The target is a DUF7352 domain-containing protein from Streptomyces.

Target sequence: MVVVADVTGQIFRYEVPVDDRWHEIAGCSTPLHVDCRDPWTVEFWAWQREDLPARRYRVFGTGQPIPDGTHYRGTTIAPGGQLVWHLIEQP

Starting nanobody, numbered sequentially along the chain: QLQLVESGGGLVQAGGSMRLSCAASGSVSSNAVGWHRQAPGKQRELVAAIYEDATKYDDSVKGRFTISRDNTKNTVYLQMNSLKVEDTAVYYCARYAYGGSYWAYWGQGTQVTVSS

This is the structural model for those sequences.
């Protein structure tokens, strides 16, 4: 077991609505984990980083065209199992 | 083949109400269903969606439009109240592909015209 003697920080929860629009979210690292408890909202958790500028996020469904030059950040399955969401970041 | 047929459109005065219907035929499931609209010269936009009992609305229609489903008729409805001229558009219903989670199936559209 390795002990990390000086790890500090907070993990916060952020939301991205499923609405085919890009949403700016500031003050956080890239997502650590992506989940979905409401079928129309994707959640992610990230380190709080108030020094970082806004990043743009959008939710895409499987098979939906995703623009070139974007970054994949996670996949989650909505309650009920029939909707699958992919969180995408635009640089 | 899954087919979606919209009905209920037409001409209505501003402030009026109208109900659109989307009937599905062929292989039907409880997948997500959405109403979209496209005004002349504009991009198509999602207006309302329903998945199981979870509903979602574009901000421009919240409080005025209600999406609902009648499972006994395999039909999804869009009740539109307090209609505005800017609601004028062709309205389309669409359904997500099972397992794919994207608007794969579309109806032909029904025209809604709101006059002042």
């Amino acid at each position: 077991m390795v002990v990390v003697a000086d790890v500090t920080g907070q993990i916060f929860r952020y939301e991205v609505p499923v609405d085919d629009r890009w949403h700016e979210i500031a003050g956080c690292s890239t997502p650590l984990h992506v989940d979905c408890r409401d079928p129309w909202t994707v959640e992610f958790w990230a380190w709080q980083r108030e020094d970082l500028p806004a990043r743009r996020y959008r939710v895409f469904g499987t098979g939906q065209p995703i623009p070139d030059g974007t970054h994949y950040r996670g996949t989650t399955i909505a309650p009920g199992g029939q909707l699958v969401w992919h969180l995408i970041e635009q640089p | 083949q899954l087919q979606l047929v919209e009905s209920g459109g037409g001409l209505v005065q501003a402030g009026g109400s109208m109900r659109l219907s989307c009937a599905a035929s062929g292989s039907v499931s409880s997948n997500a269903v959405g109403w979209h609209r496209q005004a002349p010269g504009k991009q198509r936009e999602l207006v309302a969606a329903i998945y199981e009992d979870a509903t979602k609305y574009d901000d421009s229609v919240k409080g005025r439009f209600t999406i609902s489903r009648d499972n006994t008729k395999n039909t999804v409805y869009l009740q539109m109240n307090s209609l505005k001229v800017e609601d004028t558009a062709v309205y389309y219903c669409a359904r997500y592909a099972y397992g794919g989670s994207y608007w794969a199936y579309w109806g032909q559209g029904t025209q809604v015209t709101v006059s002042s």

Structures and outcomes are computed rather than measured, with each effect reflecting how a predictive model scores the interface.

Q: What do p.Ala32Tyr in the binder's CDR1 and p.Ser101Asp in its CDR3 do?

A: Predicted binding is weaker. Binder Ala32 originally rests against target Leu83, and binder Ser101 hydrogen-bonds to the backbone of target Val84. Tyrosine may crowd a small space, but the candidate has no reliable placement to confirm this. The starting design stays.

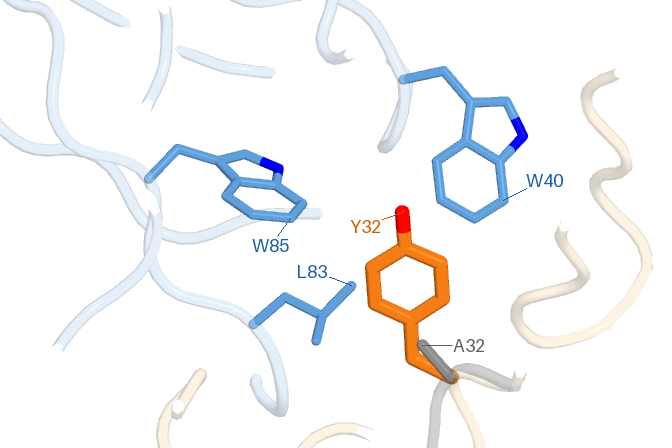
Substitution p.Ala32Tyr, with the old side chain gray, the new one orange, and target Trp40, Leu83 and Trp85 blue. The close-ups each come from a single predicted structure, whose polar contacts are dashed; some don't hold up in repeat predictions, and the text doesn't count them.

Q: How does p.Tyr51Val in CDR2 fare with p.Tyr102Ala in CDR3?

A: The pair is computed to be unfavorable and is dropped. Binder Tyr51 nestles among target Pro39, Trp40, Pro79, Gln82 and Leu83, hydrogen-bonding to the backbones of Pro79, Gly81 and Gln82. Binder Tyr102 meets target Gly63 and Gln64. The new arrangement is uncertain, but both replacements lack tyrosine's reach and hydroxyl.

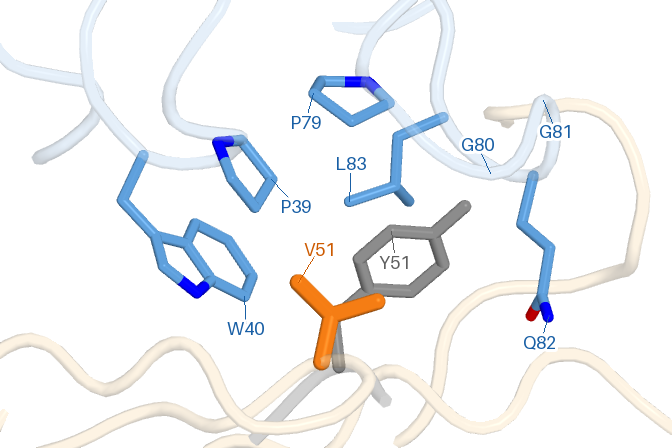
Substitution p.Tyr51Val with target Pro39, Trp40 and Pro79 through Leu83.

Q: What about p.Tyr51Met with p.Tyr96Leu in CDR3?

A: This candidate is inferior to the start by the score, and cannot be placed dependably. It removes both the binder's Tyr51 ring and its Tyr96 ring, which lay against target Leu83 and Trp85. Hydrophobicity alone apparently cannot replace at least one of them.

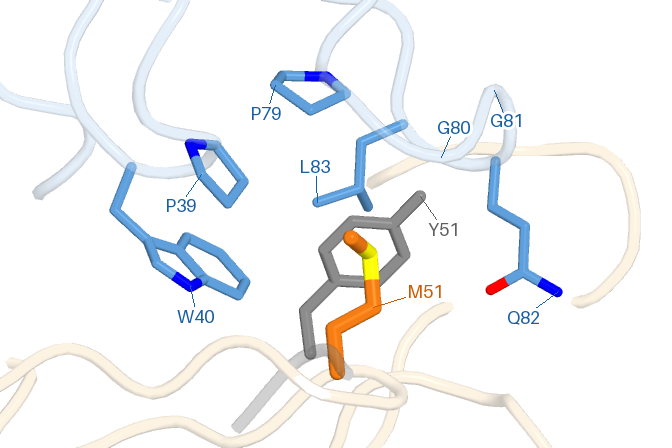
Substitution p.Tyr51Met with target Pro39, Trp40 and Pro79 through Leu83.

Q: What follows from p.Ser30Gly and p.Ala32Leu in CDR1?

A: They are predicted to diminish binding and are not kept. Binder Ser30 only grazed target Gln82. Glycine could loosen the loop, and leucine could be too bulky beside target Leu83, though no trustworthy complex emerges to test either idea.

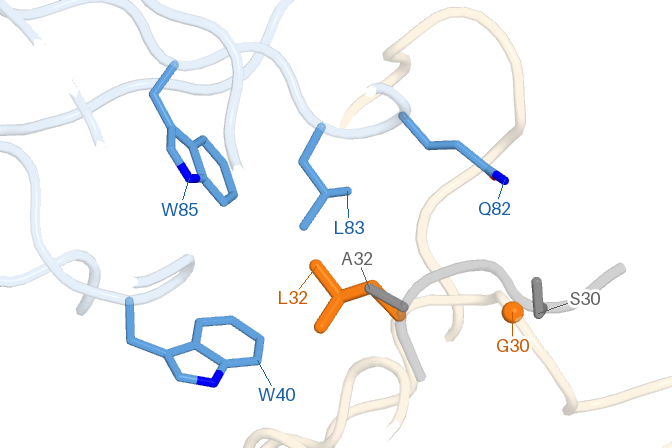
Substitutions p.Ala32Leu and p.Ser30Gly with target Trp40, Gln82, Leu83 and Trp85.

Q: How do p.Glu52Asp in CDR2 and p.Tyr96Arg, p.Gly99Tyr and p.Gly100Asn in CDR3 perform?

A: Predicted binding is weaker than at the start, with the geometry unresolved. Binder Glu52, Gly99 and Gly100 made only marginal contacts. Putting charged arginine beside the target's hydrophobic Leu83 and Trp85 is one plausible cost.

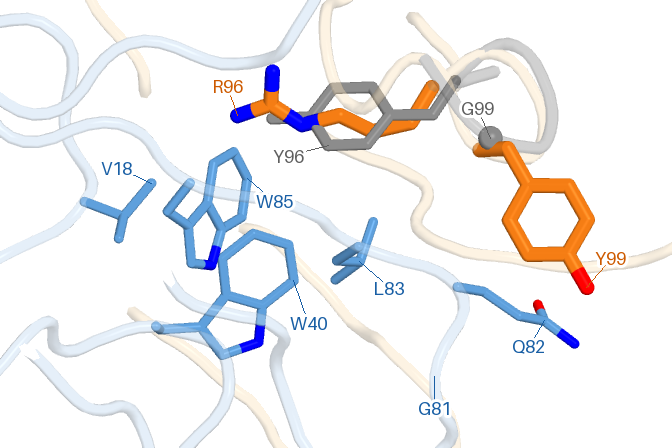
Substitutions p.Tyr96Arg and p.Gly99Tyr with target Trp40, Gln82, Leu83 and Trp85.

Q: What happens with p.Ala32Tyr, p.Thr55Val, p.Tyr98Arg and p.Ser101Asn, spread across all three CDRs?

A: The set is computed to be unfavorable, so the start stands. Binder Thr55 brushed target Trp40, and binder Tyr98 leaned on target Gln82. The new contacts cannot be read reliably, although a larger residue at binder position 32 again accompanies a setback.

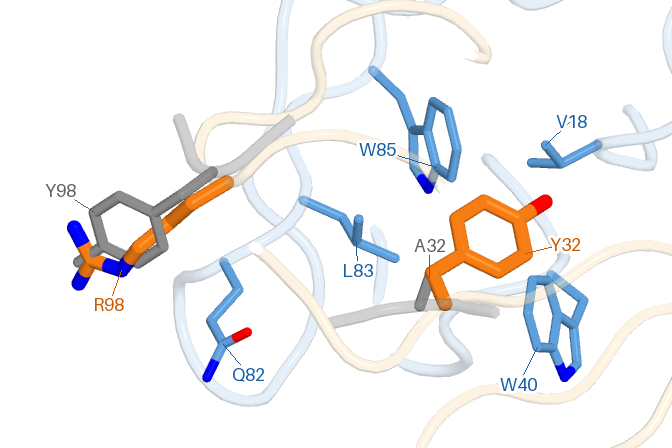
Substitutions p.Ala32Tyr and p.Tyr98Arg with target Trp40, Gln82, Leu83 and Trp85.

Q: And p.Ala32Tyr, p.Tyr51Asp, p.Lys56Asn and p.Tyr96Arg together?

A: They are predicted to diminish binding and are discarded. Binder Lys56, in CDR2, lay against target Trp40 and hydrogen-bonded to the backbone of target Val18. No convincing fit results, perhaps because asparagine is shorter and two charges replace rings facing a largely nonpolar surface.

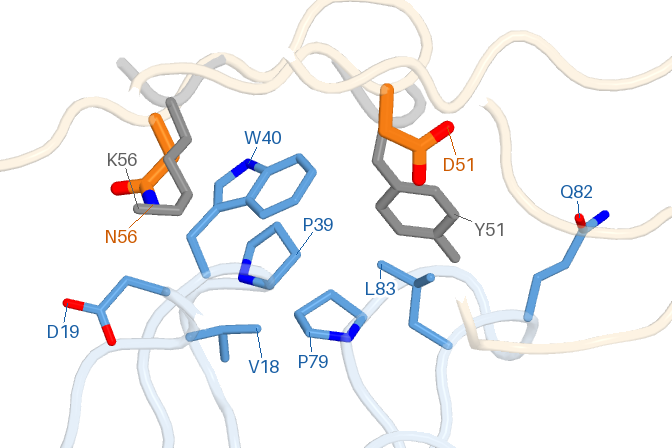
Substitutions p.Tyr51Asp and p.Lys56Asn with target Val18, Pro39, Trp40 and Leu83.

Q: What is the effect of p.Glu52Asn and p.Gly100His?

A: Predicted binding is about the same, and the start is retained. Binder position 52 stays peripheral, while His100 settles against target Thr62, which glycine only skimmed. That gain may be offset by two losses: binder Ala32 leaves target Leu83, and binder Lys56 loses its bond to target Val18.

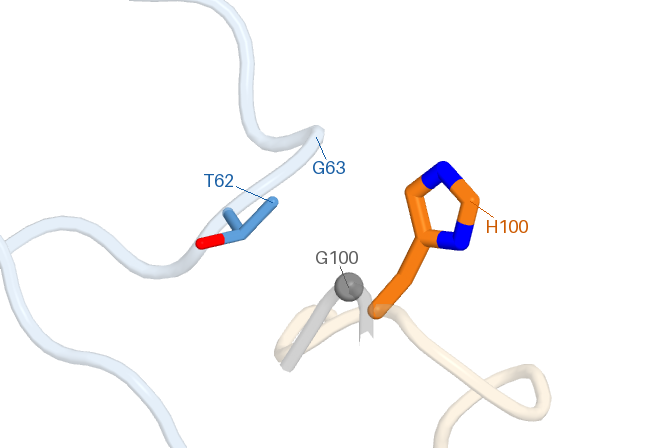
Substitution p.Gly100His with target Thr62 and Gly63.

Q: How does the binder respond to p.Ser30Asn and p.Tyr102Trp?

A: The pair is computed to be roughly neutral and is not adopted. Binder Asn30, like serine, just reaches target Gln82. The broader Trp102 meets target Asp20, Gln64 and Trp85 and forms a backbone hydrogen bond with target Thr62. Losing the bond from binder Lys56 to target Val18 may cancel the benefit.

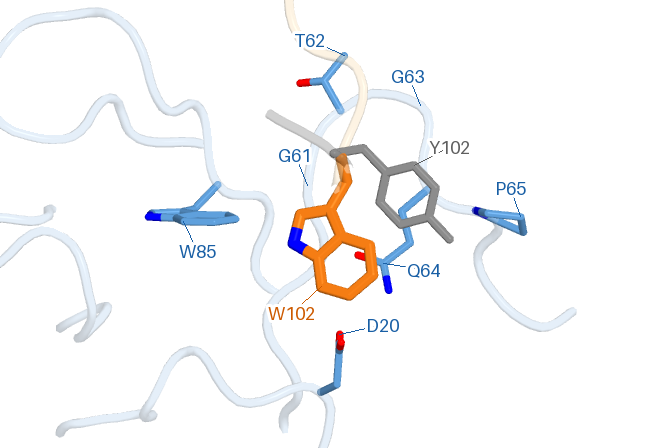
Substitution p.Tyr102Trp with target Asp20, Thr62, Gln64 and Trp85.

Q: What comes of p.Asn31Tyr in CDR1 and p.Tyr98Asp in CDR3?

A: Predicted binding is stronger, making this the best design so far. The contacts do not explain why. Both old residues touched target Gln82, Asn31 only faintly, whereas neither replacement holds a consistent contact. Binder Ala32 also loses its packing against target Leu83.

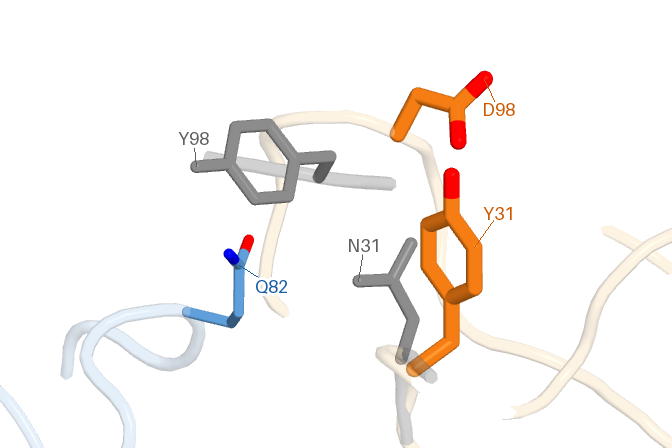
Substitutions p.Asn31Tyr and p.Tyr98Asp with target Gln82.

Q: On that background, what do p.Ser30Asp, p.Tyr96Phe, p.Ala97Gly and p.Gly99Tyr do?

A: They are predicted to boost binding, and all are carried forward. Binder Phe96 gives up target Trp40 but keeps Leu83 and Trp85, suggesting that the hydroxyl is dispensable. Binder position 99, previously grazing target Thr62, now bonds through its backbone to target Gln82, which binder Asp30 and Gly97 touch lightly.

Binder Tyr31, Tyr51 and Lys56 gain packing against target Gln82, Pro79 and Asp19, respectively, while binder Ser101 releases target Gly61, Thr62 and Val84. CDR3 seems to resettle, and no single substitution can take the credit.

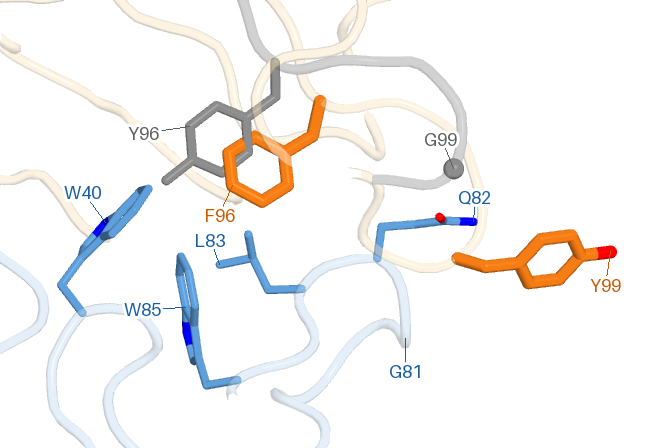
Substitutions p.Tyr96Phe and p.Gly99Tyr with target Trp40, Gln82, Leu83 and Trp85.

Q: How do p.Asp30Gln, p.Tyr51Asn, p.Phe96Gln and p.Tyr102Thr compare?

A: Predicted binding is far weaker than for the best design so far, and no credible arrangement is found. Three interface rings become smaller polar groups, probably removing much of the packing. Binder Tyr102 alone had been hydrogen-bonding with target Asp20, Thr62 and Gln64 while lying against Gly61, Gln64 and Trp85.

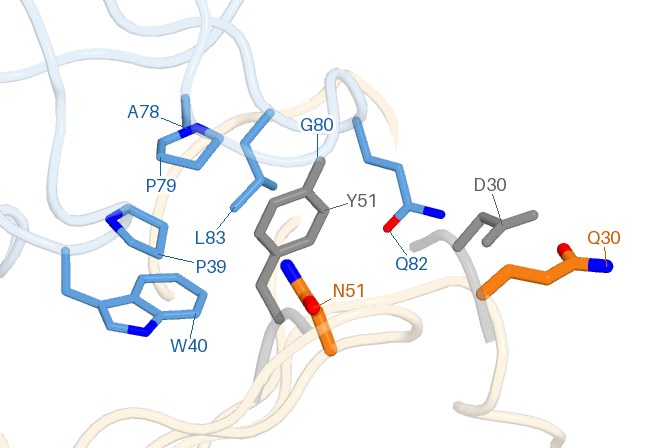
Substitutions p.Tyr51Asn and p.Asp30Gln with target Pro39, Trp40, Pro79 and Gln82.

Q: What results from p.Tyr31Asn with the CDR2 substitutions p.Glu52Leu, p.Ala54Ser and p.Lys56Arg?

A: The candidate is about level by the score and is set aside. Binder Asn31 adds a hydrogen bond to target Gln82, binder Ser54 adds bonds to target Asp38 and Trp40, and binder Leu52 stays marginal. Binder Arg56 preserves lysine's contacts but sits near the target's positive Arg21. Repulsion may offset the gains, as may losing binder Tyr51's packing on target Pro79 and binder Tyr99's bond to target Gln82.

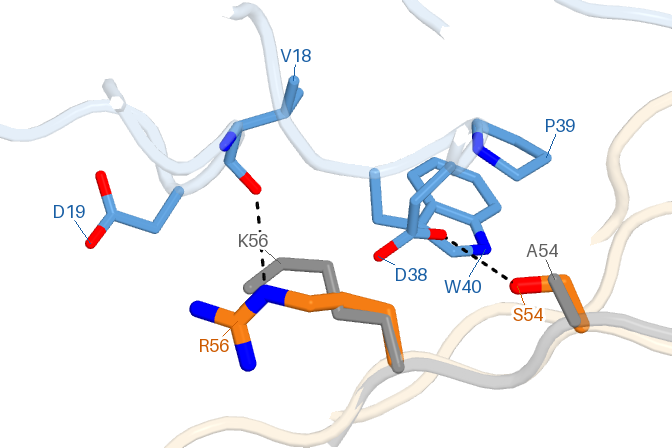
Substitutions p.Lys56Arg and p.Ala54Ser with target Val18, Asp19, Asp38 and Trp40.

Q: What if CDR3 takes p.Gly100Ala and p.Tyr102Asn?

A: The change is computed to be unfavorable and is rejected. Binder Asn102 retains only packing against target Gln64, and binder Ala100 merely brushes target Thr62. Binder Ser101 recovers its earlier contacts, but these apparently cannot make up for the missing ring and reduced packing at binder positions 31, 51 and 56.

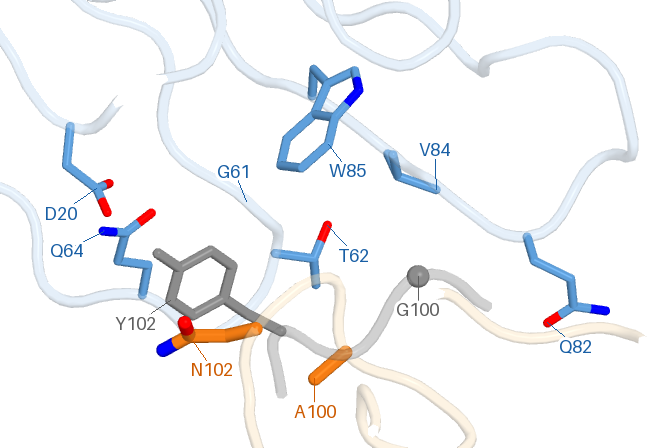
Substitutions p.Tyr102Asn and p.Gly100Ala with target Asp20, Thr62, Gln64 and Trp85.

Q: What if CDR2 takes p.Ala49Leu and p.Tyr51Ala?

A: This candidate is far inferior by the score and is not kept. Binder Leu49 adds target Leu83 to alanine's contact with target Trp40. Binder Ala51, however, keeps only target Leu83 and loses all of tyrosine's hydrogen bonds, while binder Ala54 loses its backbone bond to target Trp40. New backbone bonds from binder Asp30 and Glu52 to target Gln82 seem poor compensation.

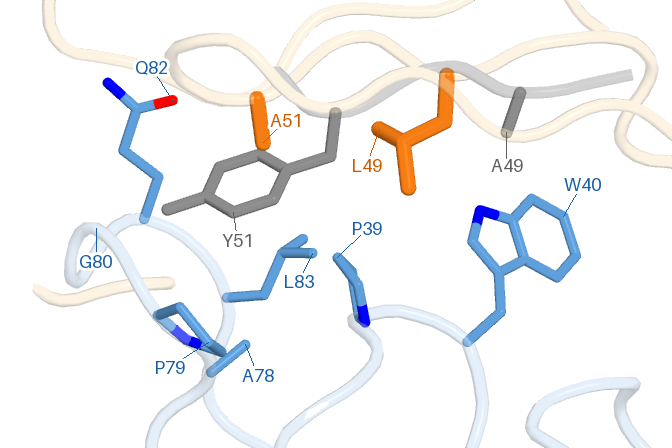
Substitutions p.Tyr51Ala and p.Ala49Leu with target Pro39, Trp40, Gln82 and Leu83.

Q: Where do p.Ala49Val and p.Asp98Tyr lead?

A: Predicted binding is weaker, so neither is retained. Binder Val49 still meets target Trp40, and the restored binder Tyr98, like aspartate, scarcely reaches target Gln82. Binder Ala32 and Lys56 lose packing against target Trp40 and Asp19, respectively. Branched valine may nudge the surfaces apart, though the reversion could also matter.

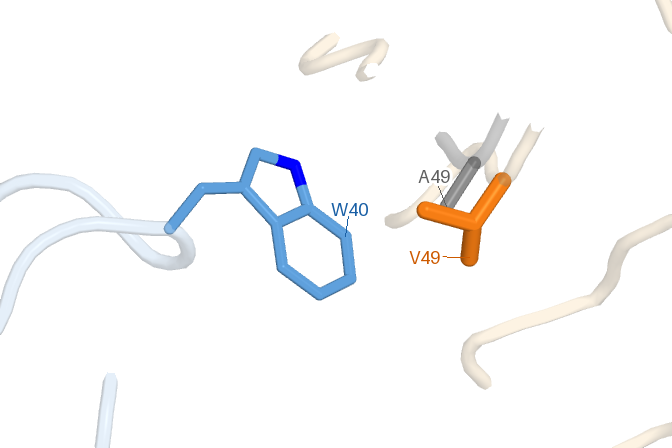
Substitution p.Ala49Val with target Trp40.

Q: How do p.Asp30Gln, p.Glu52His, p.Thr55Ile and p.Gly100Lys fare?

A: They are predicted to diminish binding and are dropped. All four positions make only glancing contacts before and after, with binder Lys100 near target Thr62 and Gly63. The cost may be indirect: despite gains at binder Ser101, binder Tyr99 loses its bond to target Gln82 and binder Tyr102 leaves target Gly61.

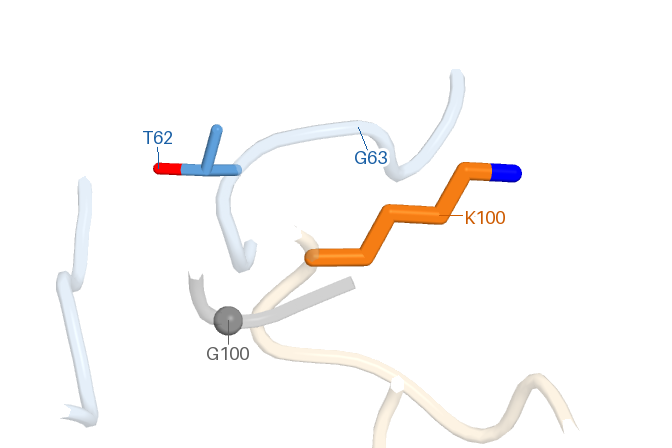
Substitution p.Gly100Lys with target Thr62 and Gly63, the old binder laid onto the new pose.

Q: What do p.Glu52Leu and p.Tyr99His bring?

A: The pair is computed to be favorable and gives the best design so far. Binder Leu52 skims target Pro79 and Gly80 as glutamate did, and binder His99 keeps the backbone bond to target Gln82. These unchanged contacts leave the gain unexplained.

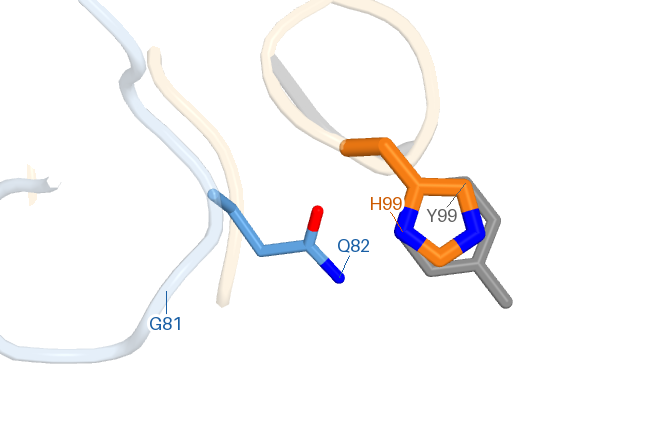
Substitution p.Tyr99His with target Gly81 and Gln82.

Q: What happens with p.Tyr51Trp, p.Thr55Val, p.Asp98Ser and p.His99Asp?

A: Predicted binding is weaker, and the set is discarded. Binder Trp51 still packs broadly and bonds to target Pro79, but loses the bonds to target Gly81 and Gln82, suggesting that tyrosine fits this loop better. Binder Val55 stays marginal, while binder Ser98 and Asp99 hold no lasting contact. A salt bridge appears between binder Glu45 and target Arg21, but hydrogen bonds to target Val18 and Gln64 disappear.

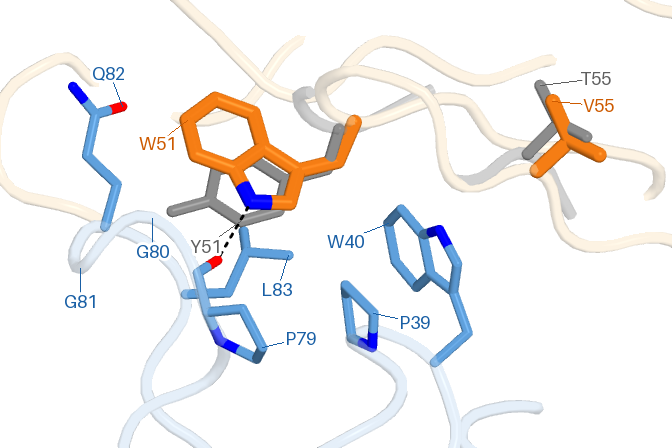
Substitutions p.Tyr51Trp and p.Thr55Val with target Pro39, Trp40 and Pro79 through Leu83.

The overall best design carries p.Ser30Asp, p.Asn31Tyr, p.Glu52Leu, p.Tyr96Phe, p.Ala97Gly, p.Tyr98Asp and p.Gly99His. Its predicted binding is far stronger than at the start, and its interface is modelled with confidence.

Final sequence: QLQLVESGGGLVQAGGSMRLSCAASGSVSDYAVGWHRQAPGKQRELVAAIYLDATKYDDSVKGRFTISRDNTKNTVYLQMNSLKVEDTAVYYCARFGDHGSYWAYWGQGTQVTVSS

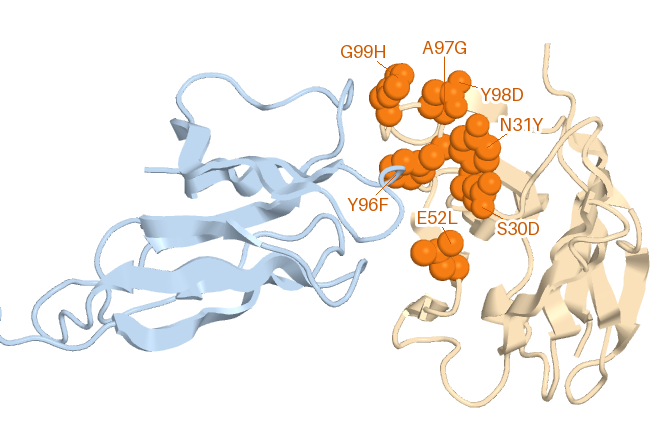
The whole final complex, with the target pale blue, the binder pale orange and side chains that differ from the start as orange spheres.

Against this target, the predictions favor three aromatic anchors on the binder. Tyrosine at 51 packs against target Pro39 and Trp40 while hydrogen-bonding to the loop from Pro79 to Gln82. Phenylalanine or tyrosine at 96 covers target Leu83 and Trp85. Tyrosine at 102, or perhaps tryptophan, reaches target Asp20, Gln64 and Trp85.

Around these, the favored binder keeps small alanines at 32 and 49 beside target Trp40, a small residue at 54 bonding to that tryptophan, and Lys56 reaching the backbone of target Val18. Binder Tyr31 and the backbone of binder His99 hold target Gln82. The predictions argue against replacing the anchors with nonaromatic residues or enlarging positions 32 and 49, although each of these preferences is inferred from substitutions made in combination.